Side-chain replacements in an antibody Fv against a HEPN domain protein

The target is a HEPN domain protein from Methanobrevibacter: MGFDWNKFYDVGIFLLDYSDKEEYQRSGIGRLYYACFGESRLYYEKAFLSVLPSKDSHSILIATLENSIYEEEQELGEYLHKLRNSRNRADYGVKLKRYDVNNSRNNAKLILKLLDEFYRNPVRPI

The starting Fv, with heavy chain (HC) and light chain (LC) each numbered sequentially, is: VH: QVQLQQSGPGLVKPSQTLSLTCGISGDSVSSTKAIWNWLRQSPSRGLEWLGRTYYKSGFYNDYAVSMKSRITINPDTSRNQFSLQLNSVTPEDTAVYYCARISVKRRGEAEADGEVWGRGTLVTVSS VL: QSVLTQPPSASGTPGQRVTISCSGSSSNIEYFIVNWYQQVPGKPPKLLIYYNKNRPSGVSDRFSGSKSGTSASLAISGLQSEDEADYYCEALDLGTNDAVFGGGTKLTVL

All structures and binding outcomes here are computed predictions, not measurements.

The first mutant combines LC Y51W and L92F. Tyr51 lies against target Ile69 and Arg124 and hydrogen bonds to the latter, while Leu92 touches target Ala63 and Asn67. The pair is predicted to diminish binding, and the starting design remains the baseline. The mutant cannot be placed reliably on the target, so neither larger ring can be singled out as the cause.

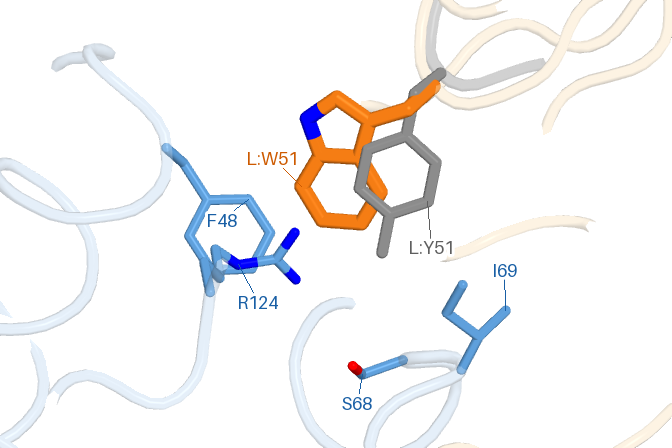
LC Y51W near target Phe48, Ser68, Ile69 and Arg124, with the old side chain gray, the new one orange and target residues blue. Only one of the repeated predictions is pictured each time, with dashes for its possible hydrogen bonds; the text goes by what most predictions agree on, which may be fewer bonds.

HC K105L changes a CDR-H3 lysine that rests against target Ile69 and Tyr70 and forms backbone hydrogen bonds with Ile69 and Glu71. This replacement is predicted to boost binding and enters the baseline. Leucine keeps the same contacts, although HC Glu111 loses its hold on Tyr70. A compact, uncharged side chain probably suits these hydrophobic neighbors better than lysine does.

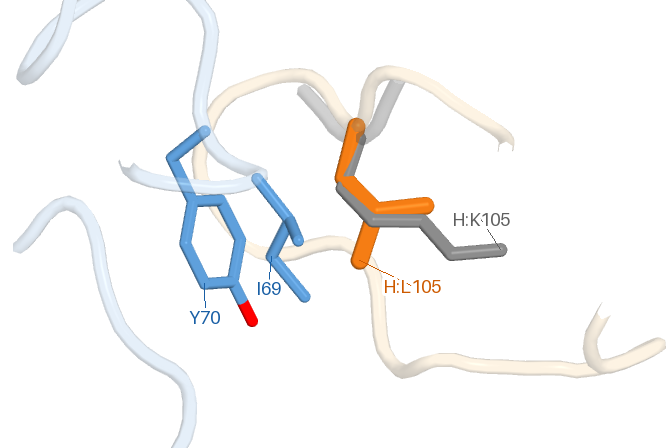
HC K105L beside target Ile69 and Tyr70.

In the same loop, HC R107L replaces an arginine that touches target Asn121, Pro122 and Val123, with hydrogen bonds to Glu72 and the Asn121 backbone. The mutant is a far poorer predicted binder and is set aside. No dependable pose emerges. Leucine lacks arginine's reach, charge and side-chain hydrogen bond donors, any of which may matter here.

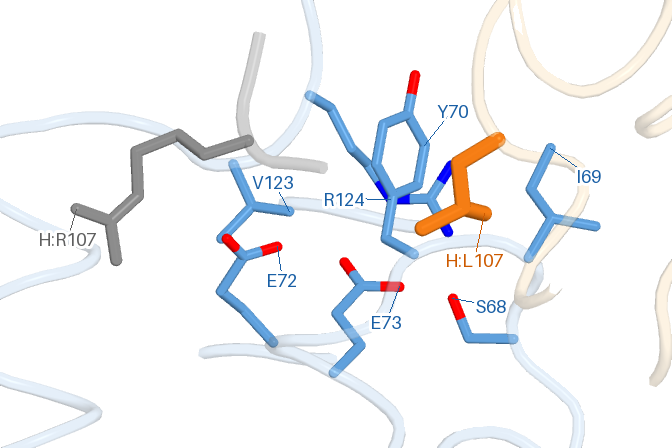
HC R107L, overlaid on the baseline pose, among target residues including Glu72, Glu73 and Val123.

Another mutant joins HC G108Y and A110S with LC Y51F. Gly108 pairs backbone to backbone with target Val123, and Ala110 has no steady contact. In this baseline, Tyr51 hydrogen bonds to target Ser68, Arg124 and the Ile69 backbone. Together the replacements are predicted to diminish binding sharply, and none is kept. The binding position becomes uncertain. Losing the tyrosine hydroxyl is a plausible cause, but the HC changes could also be responsible.

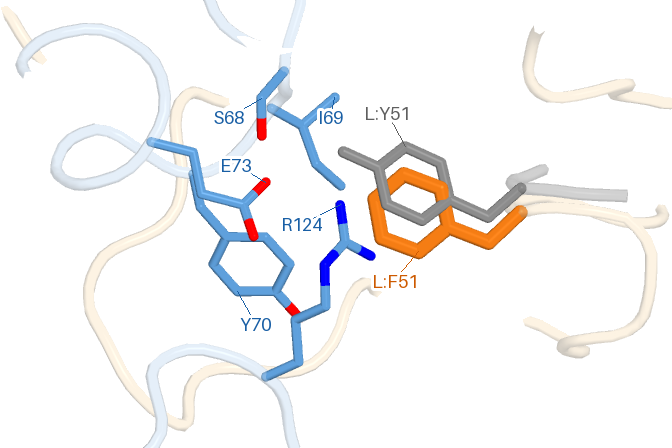
LC Y51F with target Ser68, Ile69, Tyr70, Glu73 and Arg124.

HC V104I, L105K and E109I all fall in CDR-H3. Val104 touches target Glu71, Leu105 sits against Ile69 and Tyr70, and Glu109 makes a backbone-mediated hydrogen bond with Tyr70. The result is a much poorer predicted binder, so the baseline stands. No reliable complex is obtained. Because the starting design accommodates Lys105, that reversion alone probably does not explain so large a loss, and one or both isoleucines may disturb the loop.

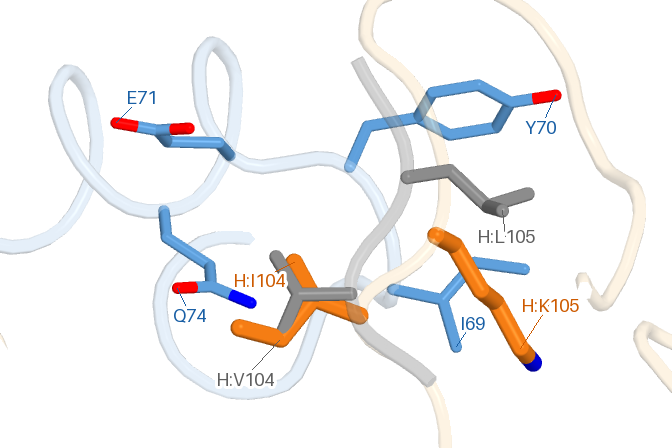
HC L105K and V104I, overlaid on the baseline pose, near target Ile69, Tyr70, Glu71 and Gln74.

HC L105F is next paired with LC F32Q. Leu105 contacts target Ile69 and Tyr70, while Phe32 in CDR-L1 covers the helical residues Ile60, Ala63 and Thr64. This mutant is a poorer predicted binder and is dropped. Phe105 retains leucine's contacts, but Gln32 trades nonpolar packing for a hydrogen bond to Thr64. HC Arg52 gains a hydrogen bond to target Asn67 and HC Arg107 now leans on Glu72, while HC Gly108 and Glu109 lose their backbone bonds and LC Leu92 leaves Ala63. These shifts suggest that the Fv sits slightly differently, through either replacement or both.

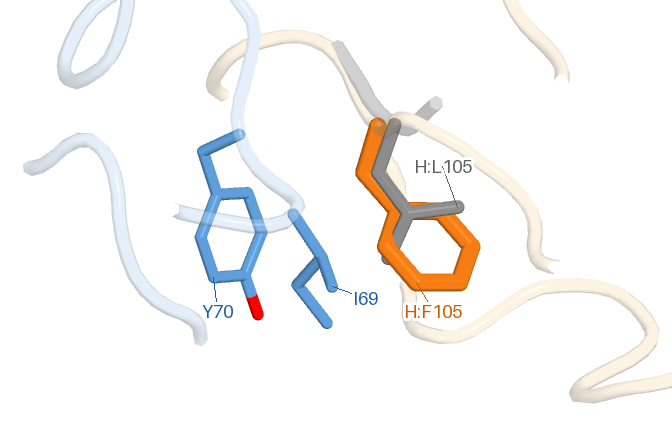
HC L105F next to target Ile69 and Tyr70.

The next mutant carries HC V104R, HC R107T and LC Y31W. Val104 adjoins target Glu71, and Arg107 spans Glu72 and the Asn121 to Val123 stretch. Tyr31 meets target Pro53 and Ile60 and has a backbone-mediated hydrogen bond with Tyr44. The combination is predicted to diminish binding greatly and is discarded. Its placement is too uncertain to yield contacts. Given the result with R107L, removal of Arg107 may be enough to account for the loss.

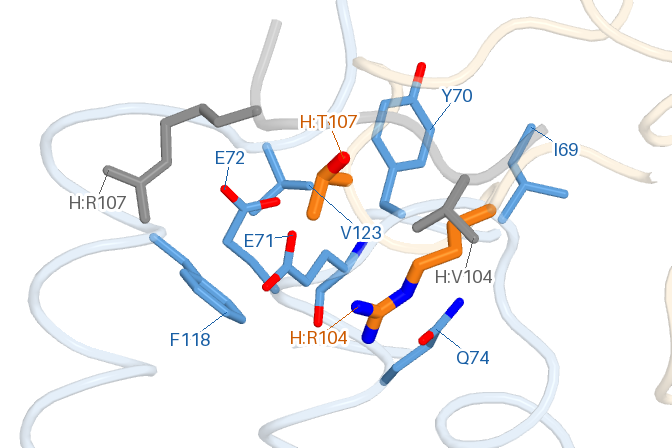
HC R107T and V104R, overlaid on the baseline pose, with target residues including Glu71, Glu72, Phe118 and Val123.

HC G108R and LC F32L alter the glycine paired with target Val123 and the ring covering Ile60, Ala63 and Thr64. Predicted binding is essentially unchanged, and the baseline is retained. Arg108 preserves the backbone pairing and adds a hydrogen bond to target Asn121, whereas Leu32 only grazes Ile60 and Thr64. A gain may offset a loss, or both changes may be neutral. Either way, position 108 can hold a long side chain.

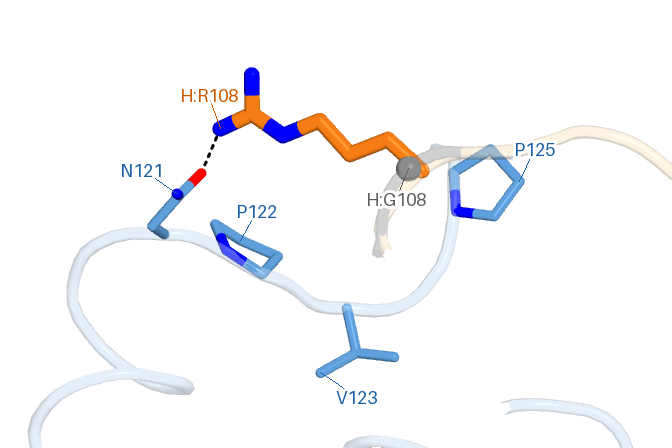
HC G108R near target Asn121, Pro122, Val123 and Pro125.

LC Y31M and L92K replace the tyrosine beside target Tyr44, Pro53 and Ile60 and the leucine against Ala63 and Asn67. They give a far poorer predicted binder and are not carried forward. The Fv finds no well-defined position. Losing an aromatic ring and putting a charge beside Ala63 could each weaken nonpolar packing, but their effects cannot be separated.

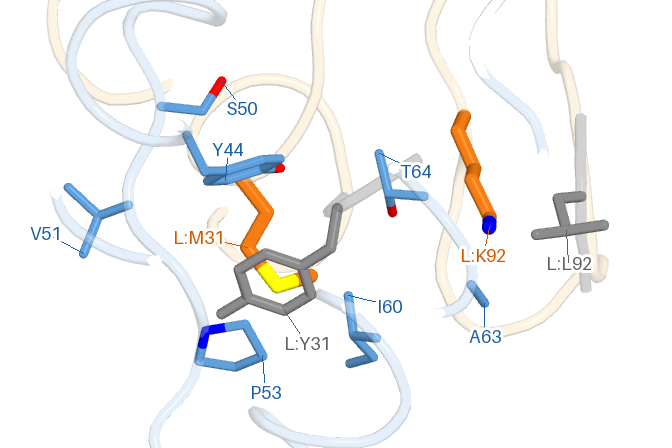
LC Y31M and L92K with target residues including Tyr44, Pro53, Ile60 and Ala63.

HC I35K in CDR-H1 and LC D93E in CDR-L3 change residues with no steady target contact. The pair is predicted to boost binding, and both join the baseline. Lys35 reaches target Gln74 with a hydrogen bond, while Glu93 stays out of contact. The lysine is the likelier contributor, and its charge may suit this acidic region, though it is not tested alone.

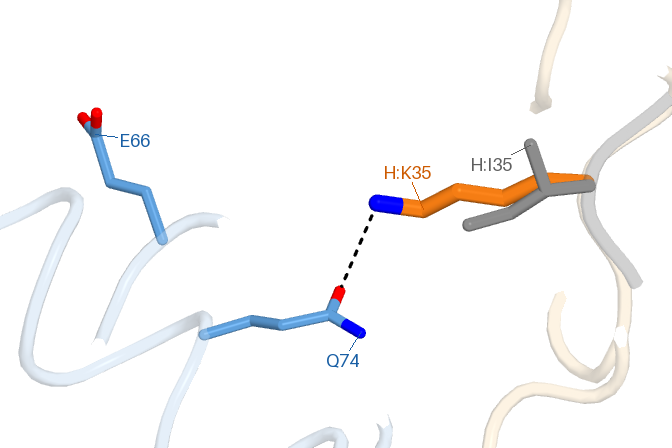
HC I35K near target Glu66 and Gln74.

LC Y51W and L92F now return on the updated baseline, where Tyr51 hydrogen bonds to target Ser68, Ile69 and Arg124, and Leu92 touches Asn67. Again the mutant is a poorer predicted binder and is left behind. This time the contacts can be read: Trp51 lies against Ile69, Tyr70 and Arg124 without tyrosine's hydrogen bonds, and Phe92 touches Ala63 as well as Asn67. The added nonpolar contact apparently fails to make up for the lost polar ones.

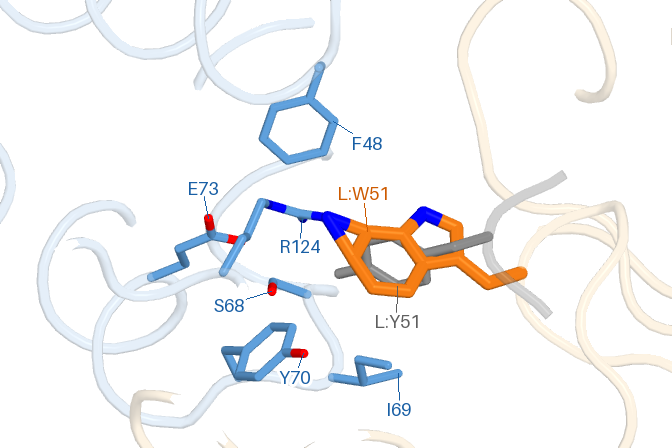
LC Y51W among target residues including Ser68, Ile69, Tyr70 and Arg124.

HC L105F alone changes the leucine next to target Ile69 and Tyr70. It is predicted to diminish binding, so leucine stays. Phenylalanine makes the same local contacts, but LC Ile33 loses target Phe48, and LC Tyr51 loses its hydrogen bonds to Ser68 and the Ile69 backbone. The bulkier ring probably nudges the light chain out of position.

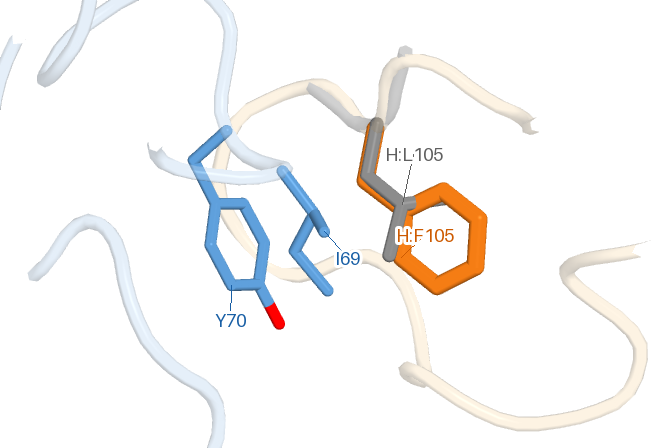
HC L105F alongside target Ile69 and Tyr70.

HC A112Y is combined with LC G95S and N97L. Ala112 and Gly95 have no steady target contact, and Asn97 only brushes target Ala63. This mutant is a better predicted binder and becomes the baseline. Tyr112 settles against target Ile69 and Leu97 against Ala63, while Ser95 makes no lasting contact. HC Arg106, HC Ala110 and LC Tyr51 gain contact with target Glu71, Pro125 and Phe48, respectively. LC Tyr31 gives up its bond to Tyr44, and LC Phe32 leaves Ala63 and Thr64. Better coverage of hydrophobic surface is a likely explanation, though no single replacement can be credited.

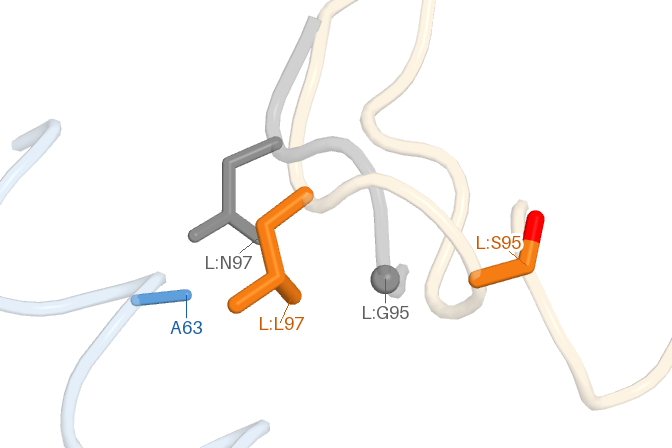
LC N97L and G95S with target Ala63.

HC R106K changes an arginine that lies along target Glu71 and forms a salt bridge with it. Predicted binding stays about the same, and arginine is kept. Lysine reproduces both interactions, suggesting that either long, positive side chain serves.

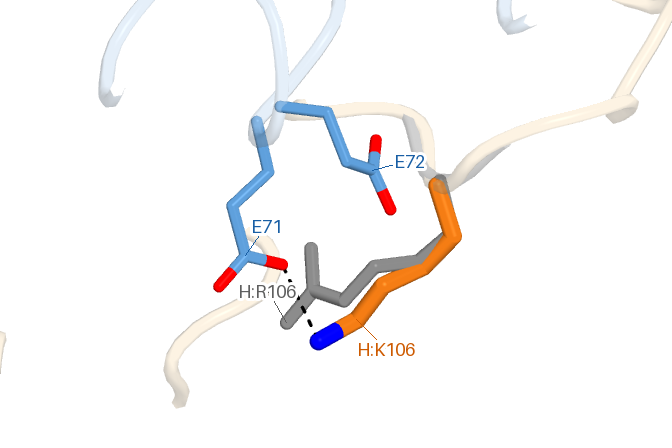
HC R106K near target Glu71 and Glu72.

The best design carries HC I35K, K105L and A112Y with LC D93E, G95S and N97L, and is a far better predicted binder than the starting Fv. Its sequence is: VH: QVQLQQSGPGLVKPSQTLSLTCGISGDSVSSTKAKWNWLRQSPSRGLEWLGRTYYKSGFYNDYAVSMKSRITINPDTSRNQFSLQLNSVTPEDTAVYYCARISVLRRGEAEYDGEVWGRGTLVTVSS VL: QSVLTQPPSASGTPGQRVTISCSGSSSNIEYFIVNWYQQVPGKPPKLLIYYNKNRPSGVSDRFSGSKSGTSASLAISGLQSEDEADYYCEALELSTLDAVFGGGTKLTVL

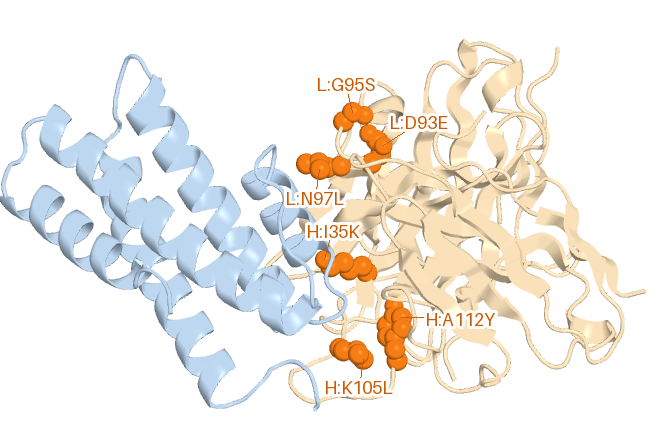
The final complex, with the target pale blue, the binder pale orange and side chains that differ from the start shown as orange spheres.

The predictions favor a binder that surrounds the target loop at Ile69 and Tyr70. They prefer leucine at HC 105 to lysine or phenylalanine, and support tyrosine at HC 112 and at LC 51, where it also hydrogen bonds to Ser68 and Arg124. CDR-H3 backbone bonds to Ile69, Glu71 and Val123 help define the modelled interface. Along the neighboring acidic and polar surface, the favored residues are basic: arginine at HC 107, arginine or lysine at HC 106 for Glu71, and lysines at HC 35 and 56 for Gln74, with Lys56 also bridging to Glu78. Target Phe48, Pro53, Ile60 and Ala63 are met by aromatic and aliphatic groups at LC 31 to 33, 92 and 97.

The clearest changes to avoid are shortening HC Arg107 and placing phenylalanine at HC 105. Replacing LC Tyr51 or Tyr31, or putting a charge at LC 92, also looks unfavorable, although that evidence comes only from combined replacements.